# Substitutions in a minibinder against an FdxN element excision controlling factor

A tyrosine in a target loop, with a phenylalanine beside it, gives this site an aromatic landmark among several acidic residues. The target is a bacterial FdxN element excision controlling factor protein, or possibly one domain of it, and the binder has 64 residues. All structures and binding effects here are computed predictions, with no experimental measurements behind them.

Target sequence: MDCQVESYQAIAQEIINDYARYQPSLGEIELRAIADGDSYLLISFGWNGDRRVHSTIIHLRIVDGKFWIERDETEEGVTQDLLERNVPKSDIVLAFYHPEDRKLTEFANA

Starting binder sequence: MLRLEFPSTENTKERLQRVFESLSSSFRLDYEIEEKNGKTIVEFKAKGYEQMTEIMKKIKEELQ

Modelled complex:
């Protein structure tokens, strides 16, 4: 595993940890940052009154030295967080789009 | 804003305009469409994952 992959792993971890630090003020909802291998998740769960809340807010993977954004429910988009950390667009895959459709974007196909 | 690029064939800009006008009536959506140098460029931002994927689906349905 080369140095860039290790840097990207740190970036992915930092992103989900930063979002997890901004706990909702509602008190009964938790945000948890979970990393396993090359997968990085931010999970929201708990209760809003009597309504069940359970959602994946962020799902990032690192595959062949690139970020694969599988799910992103953040307000400004995780791509912005990556770009601010100097990750080039060529190292970002919008995995929530079908492979044929990624060609229309400025990001990598794979 | 997410940027998509299409080759400008007959009426590409007008077809995309119809898609985005229709979607704007259904949910909050910021968008711009520009035709330049034989290409049609659309930039857009929607609230989240479901809307971003719905937009792509509607574009594909219109342009197929």
């Amino acid at each position: 595993m080369d140095c860039q992959v290790e840097s990207y792993q740190a970036i992915a971890q930092e992103i989900i940890n930063d979002y997890a630090r901004y706990q909702p003020s509602l008190g009964e909802i938790e945000l948890r940052a979970i990393a396993d291998g090359d997968s990085y998740l931010l999970i929201s769960f708990g209760w809003n009154g009597d309504r069940r809340v359970h959602s994946t807010i962020i799902h990032l993977r690192i595959v062949d030295g690139k970020f694969w954004i599988e799910r992103d429910e953040t307000e400004e988009g995780v791509t912005q967080d990556l770009l601010e950390r100097n990750v080039p667009k060529s190292d970002i895959v919008l995995a929530f789009y079908h492979p044929e459709d990624r060609k229309l974007t400025e990001f990598a196909n794979a | 804003m997410l940027r998509l690029e299409f080759p400008s064939t007959e009426n590409t800009k007008e077809r995309l305009q119809r898609v985005f006008e229709s979607l704007s009536s259904s949910f909050r959506l910021d968008y711009e469409i520009e035709e330049k140098n034989g290409k049609t460029i659309v930039e857009f931002k929607a609230k989240g994952y479901e809307q971003m994927t719905e937009i792509m689906k509607k574009i594909k349905e219109e342009l197929q």

The binder's first strand lies along target L104, T105 and E106, with L2 reaching target L94, Y97 and F107. Its second helix faces target R71, F96, Y97, D101 and L104, and its loop residue K45 pairs with target E76. Each mutant is made from and compared with the current lead, initially this starting design. Substitutions are always in the binder.

## R to N at position 3, E to D at position 5

Q: What follows from shortening two side chains on the first strand?

A: The mutant is expected to be a much weaker binder, with no reliable pose. In the lead, R3 rests on target E106 and E5 makes a backbone hydrogen bond with target L104. Asparagine and aspartate are poor strand formers, which may undermine this edge.

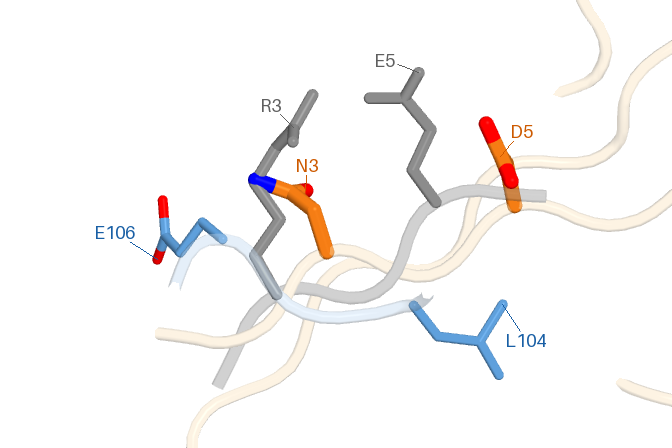
R to N at position 3 and E to D at position 5 near target L104 and E106, with old side chains gray, new ones orange and target residues blue. Throughout, dashed lines are the polar contacts of just the one model drawn; the text goes by what most predictions agree on, which may be fewer bonds.

## R to E at position 3, F to A at position 6, F to M at position 44

Q: How does a charge reversal fare alongside the loss of two rings?

A: Much weaker binding is expected, and the model cannot place the binder confidently. E3 could repel target E106, while A6 lacks the ring that covered target L104. F44, on the third strand, only grazed target Y97 but may support the fold. Their separate effects are unknown.

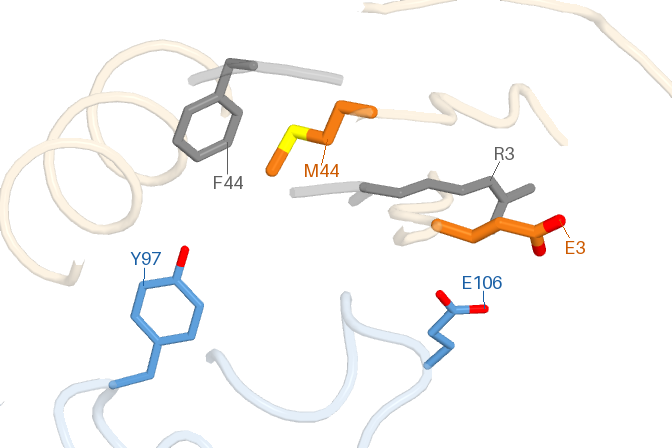
R to E at position 3 and F to M at position 44, with target Y97 and E106.

## L to I at position 4, E to D at position 14

Q: What do two conservative substitutions do?

A: They give what is expected to be a far weaker binder, without a dependable pose. L4 packs against target L104 and T105, and isoleucine's earlier branching may fit poorly there. E14 has no steady target contact, though aspartate could destabilize the first helix, where it sits.

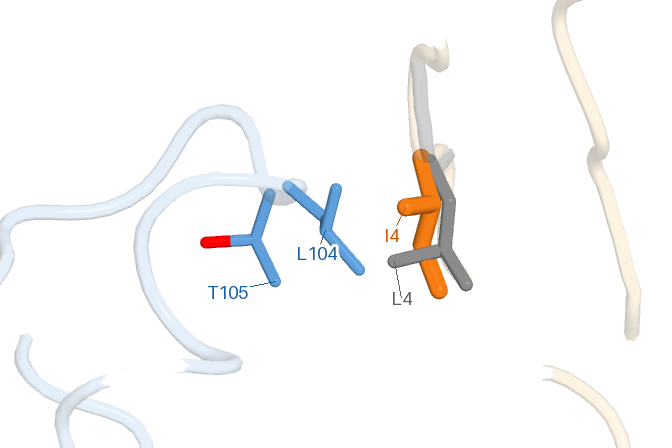
L to I at position 4, laid onto the earlier pose, with target L104 and T105.

## R to K at position 3, Y to E at position 49

Q: What happens with lysine on the first strand and an acid on the second helix?

A: Predicted binding is about the same, so the lead stays. K3 lies against target E106 as arginine did. Y49 packed against target R71 and F96, whereas E49 keeps F96 and hydrogen bonds to the backbone of target D72. Its charge sits near target E73, possibly offsetting that gain.

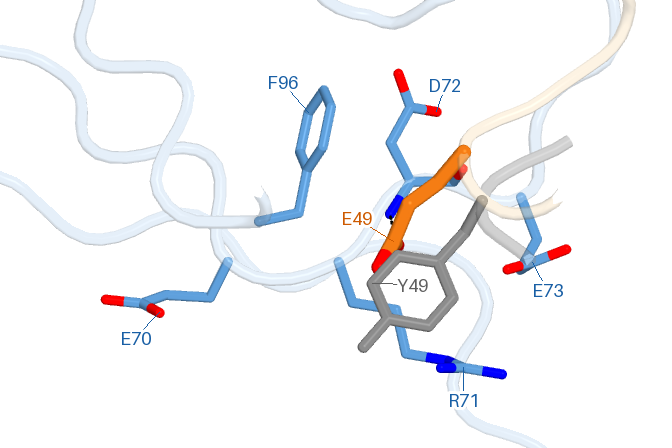
Y to E at position 49, with target R71, D72, E73 and F96.

## R to S at position 3, L to V at position 4

Q: How do smaller residues in the middle of the first strand perform?

A: This is expected to be a much weaker binder, and no trustworthy pose emerges. Serine probably cannot reach along target E106 as R3 does, and valine offers target L104 and T105 less surface than leucine.

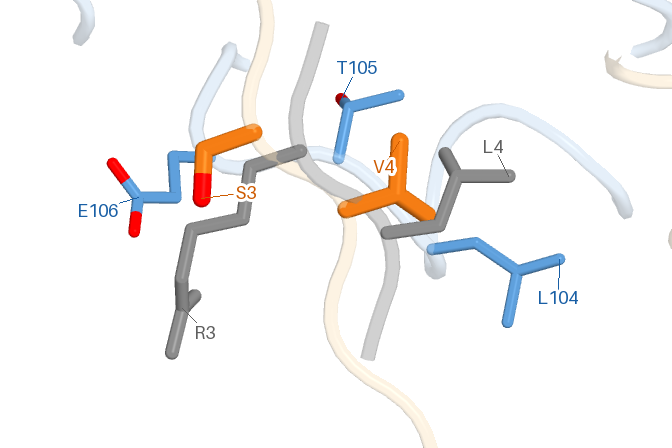
R to S at position 3 and L to V at position 4, with target L104, T105 and E106.

## E to S at position 5, M to K at position 52

Q: What comes of removing a strand acid and adding a base to the second helix?

A: The mutant is expected to be a stronger binder and becomes the current lead. K52 keeps methionine's backbone hydrogen bond to target Y97, packs against target F96, and adds a salt bridge and a hydrogen bond to target D72. Lysine's long chain and charged tip plausibly suit this aromatic and acidic patch. S5 retains the backbone bond to target L104 and may also contribute. Elsewhere, Y49 gains a backbone bond to target E73, while L2 loses its packing.

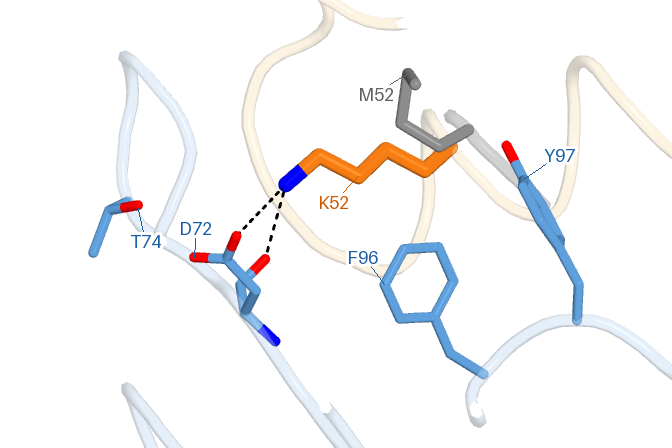
M to K at position 52, with target D72, T74, F96 and Y97.

## G to H at position 48, K to R at position 57

Q: What is the effect of a histidine just before the second helix and an arginine within it?

A: Stronger binding is predicted, and both substitutions are carried forward. G48 only brushed target D72 to T74, but H48 hydrogen bonds to target E73, which may help. Position 57 has no steady contact before or after. Binder M1 gains a backbone bond with target E76 and Y49 packs against target E73, although K52's salt bridge and a Y49 backbone bond, both to target D72, disappear.

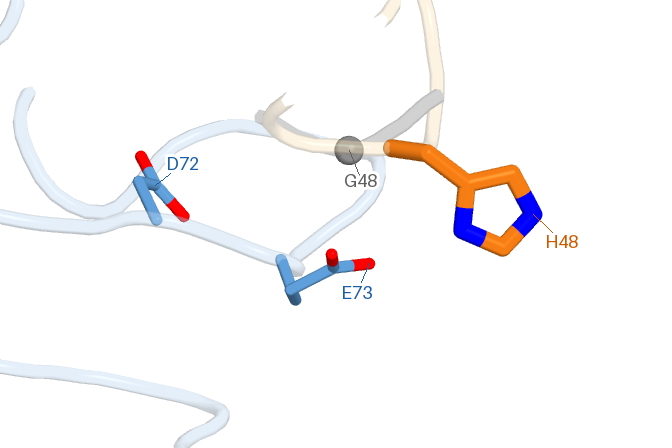
G to H at position 48, with target D72 and E73.

## S to E at position 5, H to G at position 48, K to Q at position 52

Q: How do two reversions combine with a neutral residue at position 52?

A: The result is expected to be a far weaker binder. Q52 keeps its contacts with target F96 and Y97 but lacks lysine's hydrogen bonds to the backbone of target D72 and T74. G48 gives up the bond to target E73, and E5 keeps its backbone pairing. The binder also becomes more negative, which may be costly against an acidic site.

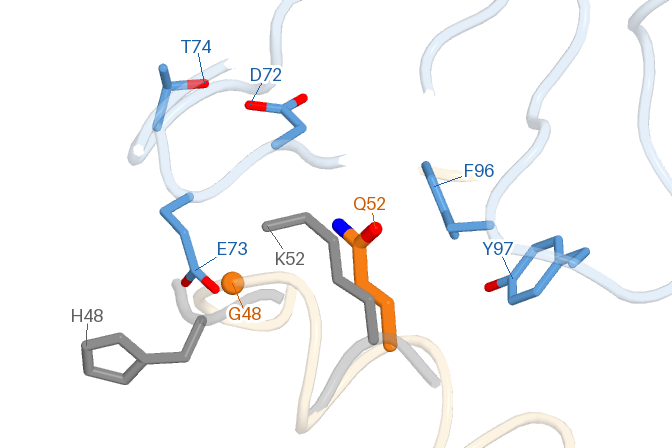
K to Q at position 52 and H to G at position 48, with target D72, E73, T74, F96 and Y97.

## M to Q at position 1, L to H at position 4

Q: What if two hydrophobic residues near the N-terminus turn polar?

A: Binding is predicted to be much weaker, and the pose changes. Q1 lacks M1's backbone bond with target E76, and H4 no longer holds target L104 and T105. Histidine may be too polar for that patch.

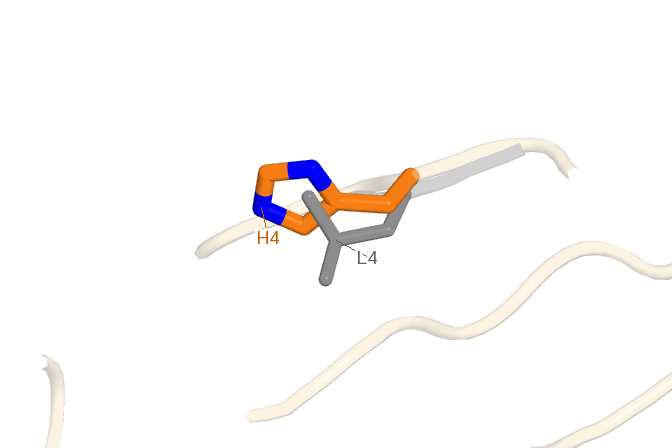
L to H at position 4, with the old binder laid onto the new pose and no target residue close enough to draw.

## S to K at position 5, K to E at position 45

Q: What results from adding a lysine to the strand and turning a loop lysine into an acid?

A: A much weaker binder is expected. K45 lay against target E75 and E76 and formed a salt bridge with the latter, while E45 makes no steady contact. Repulsion is the likely reason, though K5, which keeps the backbone bond to target L104, is not tested alone.

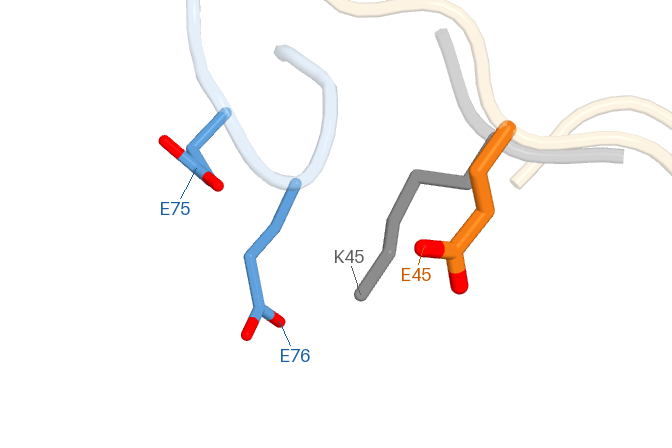
K to E at position 45, with target E75 and E76.

## F to P at position 6, K to L at position 52, M to F at position 56

Q: How does a strand proline fare with two hydrophobic substitutions in the second helix?

A: The mutant is expected to be a far weaker binder, and its placement is uncertain. Proline removes F6's ring from target L104 and may distort the strand. Leucine cannot make K52's side-chain hydrogen bonds. A rigid ring may also crowd the space where flexible M56 meets target Y97, D101 and L104.

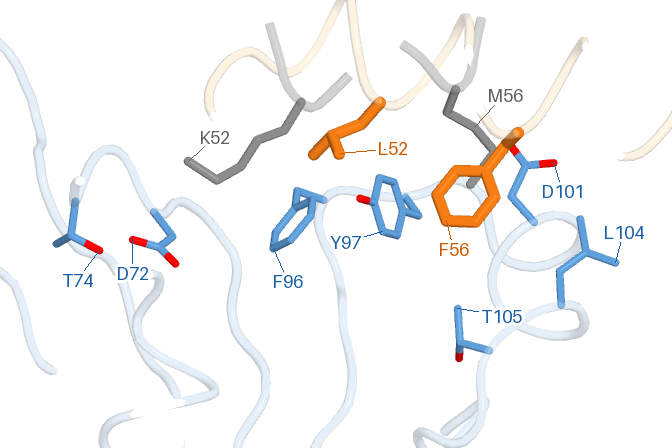
K to L at position 52 and M to F at position 56, with target D72, F96, Y97, D101 and L104.

## N to D at position 37, H to G at position 48, Y to S at position 49

Q: What do smaller residues at the start of the second helix do, together with a loop aspartate?

A: This mutant is expected to be a stronger binder, and all three substitutions enter the current lead. Y49 packed against target R71, E73 and F96. S49 keeps F96 and hydrogen bonds with both target E73 and the backbone of target D72, while binder E50 now reaches target R71 and E73. A small hydroxyl side chain may let the helix nestle closer. L2 again touches target Y97, and position 37 stays out of contact. The gain comes despite losing H48's bond to target E73, M1's to E76 and K52's to D72.

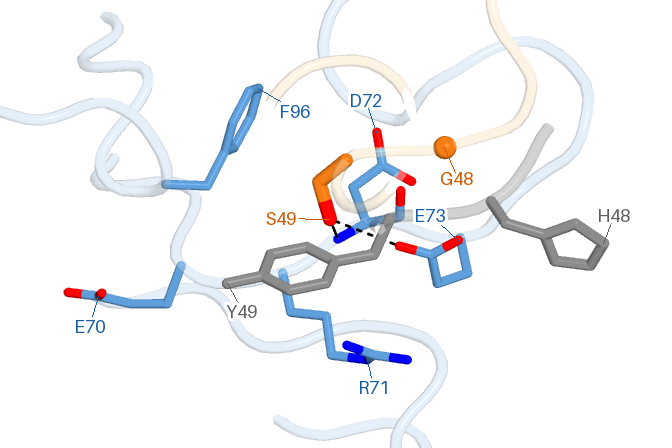
Y to S at position 49 and H to G at position 48, with target R71, D72, E73 and F96.

## L to N at position 2, R to Q at position 3, G to P at position 48

Q: How do two strand amides and a loop proline compare with the lead?

A: They are expected to make a much weaker binder. N2 loses leucine's contact with target Y97, and Q3 still touches target E106 but has no complementary charge. P48 skims target D72 and E73 as glycine did, yet may strain the loop: K45 loses its salt bridge to target E76, and K52 its backbone bond to target Y97.

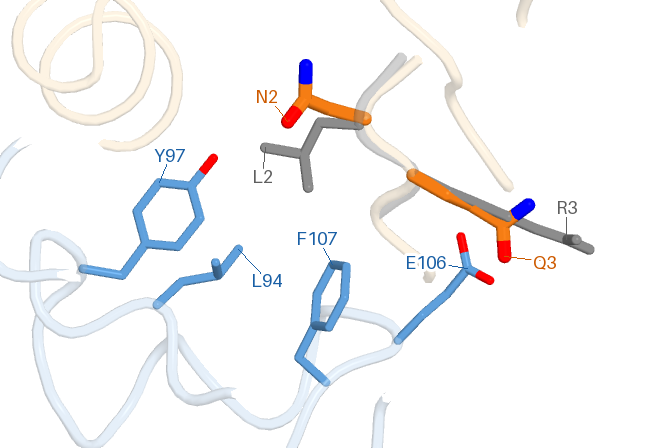
R to Q at position 3 and L to N at position 2, with target L94, Y97, E106 and F107.

## N to G at position 11, L to I at position 29

Q: What do these two loop substitutions do?

A: Expected binding is essentially unchanged, and neither is kept. Neither position steadily touches the target with either residue.

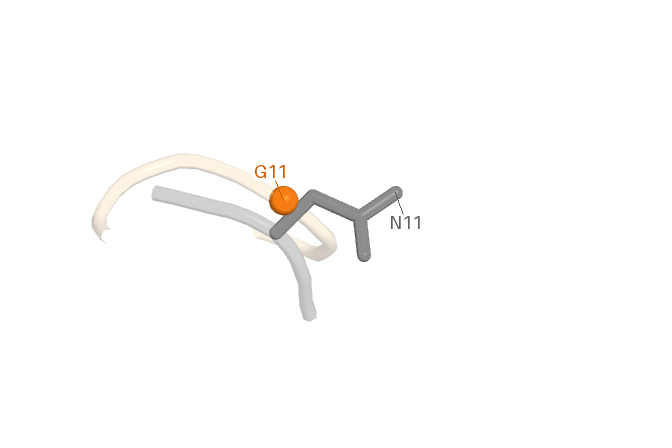
N to G at position 11, with no target residue close enough to draw.

## L to I at position 29, Q to A at position 51

Q: What if the loop isoleucine comes with an alanine in the second helix?

A: The mutant is predicted to bind about as well as the lead, which stays. Both positions remain out of steady contact, and a new contact between binder K47 and target E75 brings no clear benefit.

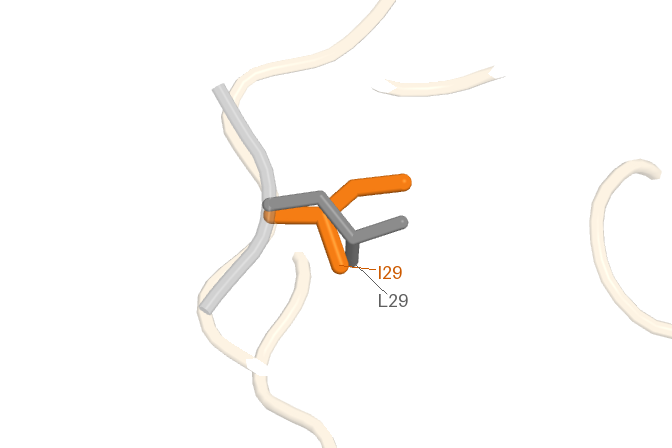
L to I at position 29, with no target residue near enough to show.

## E to P at position 10, S to K at position 25

Q: What comes of a loop proline and a lysine in the first helix?

A: No real change in binding is expected, and the lead is retained. Neither position engages the target before or after, so added positive charge alone does not appear sufficient.

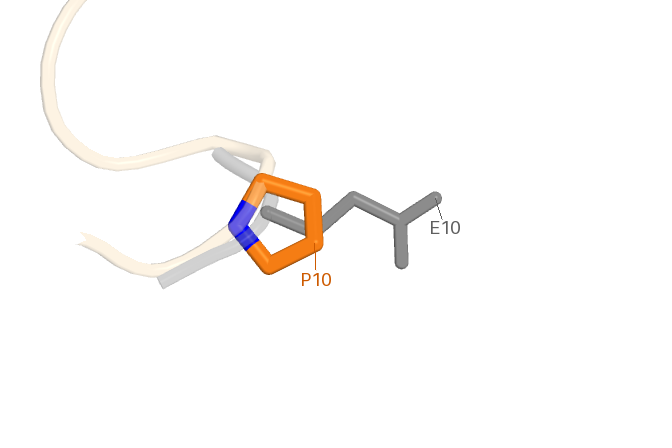
E to P at position 10, with no target residue within drawing range.

## S to L at position 5, S to R at position 49

Q: What happens when both serines give way to larger residues?

A: The mutant is expected to be a far weaker binder. R49 keeps target F96 and a backbone bond to target E73, but loses serine's other hydrogen bonds and brings positive charge near target R71. Binder E50 also loses its salt bridge to R71. Repulsion is a likelier cause than bulk alone, since tyrosine and glutamate were accommodated here. L5 keeps its backbone bond and adds packing against target E106, but its own effect is unknown.

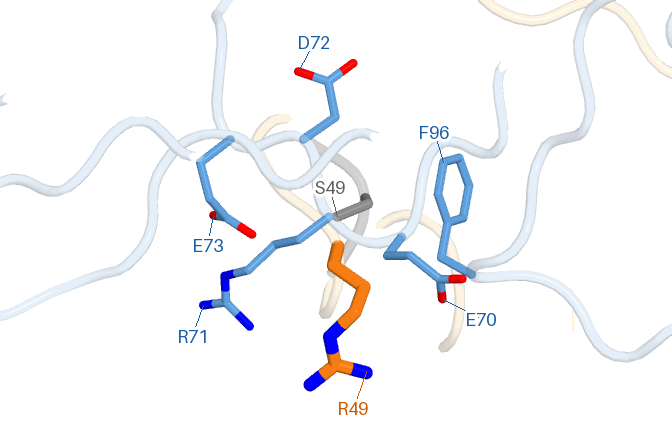
S to R at position 49, with target R71, D72, E73 and F96.

## The resulting design

The best design overall is the mutant that introduced S49. It differs from the start by S5, D37, S49, K52 and R57, has a confidently modelled interface, and is expected to be a much stronger binder.

Final binder sequence: MLRLSFPSTENTKERLQRVFESLSSSFRLDYEIEEKDGKTIVEFKAKGSEQKTEIMRKIKEELQ

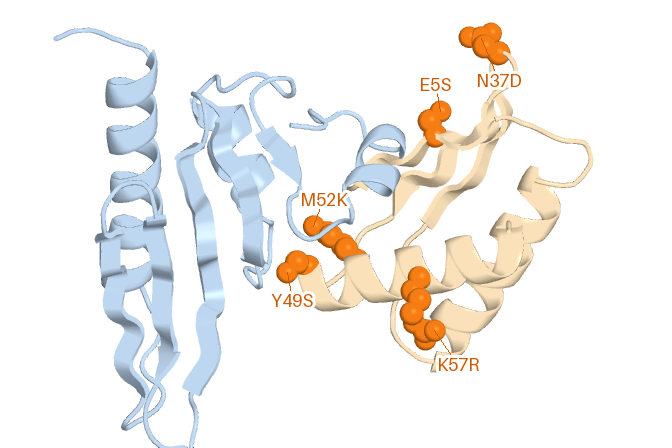
The whole final complex, with the target pale blue, the binder pale orange and side chains that differ from the start as orange spheres.

## What this target wants from a binder

The predictions favor an intact first strand: L2 against target Y97, a long basic residue at position 3 beside target E106, and L4 and F6 over target L104. Position 5 pairs with L104 through its backbone, which accepts varied side chains.

Across the rest of the site, they favor K45 beside target E76, a small hydrogen-bonding residue at position 49 against target D72 and E73, and E50 paired with target R71. The second helix continues with K52 across target F96 and Y97, flexible hydrophobic M56 among target Y97, D101 and L104, and K60 paired with D101.

They disfavor shortening position 3, replacing L4 or F6, making position 45 acidic, placing arginine at 49 and removing the charge at 52. Every mutant combines substitutions, so these preferences for individual positions remain inferences.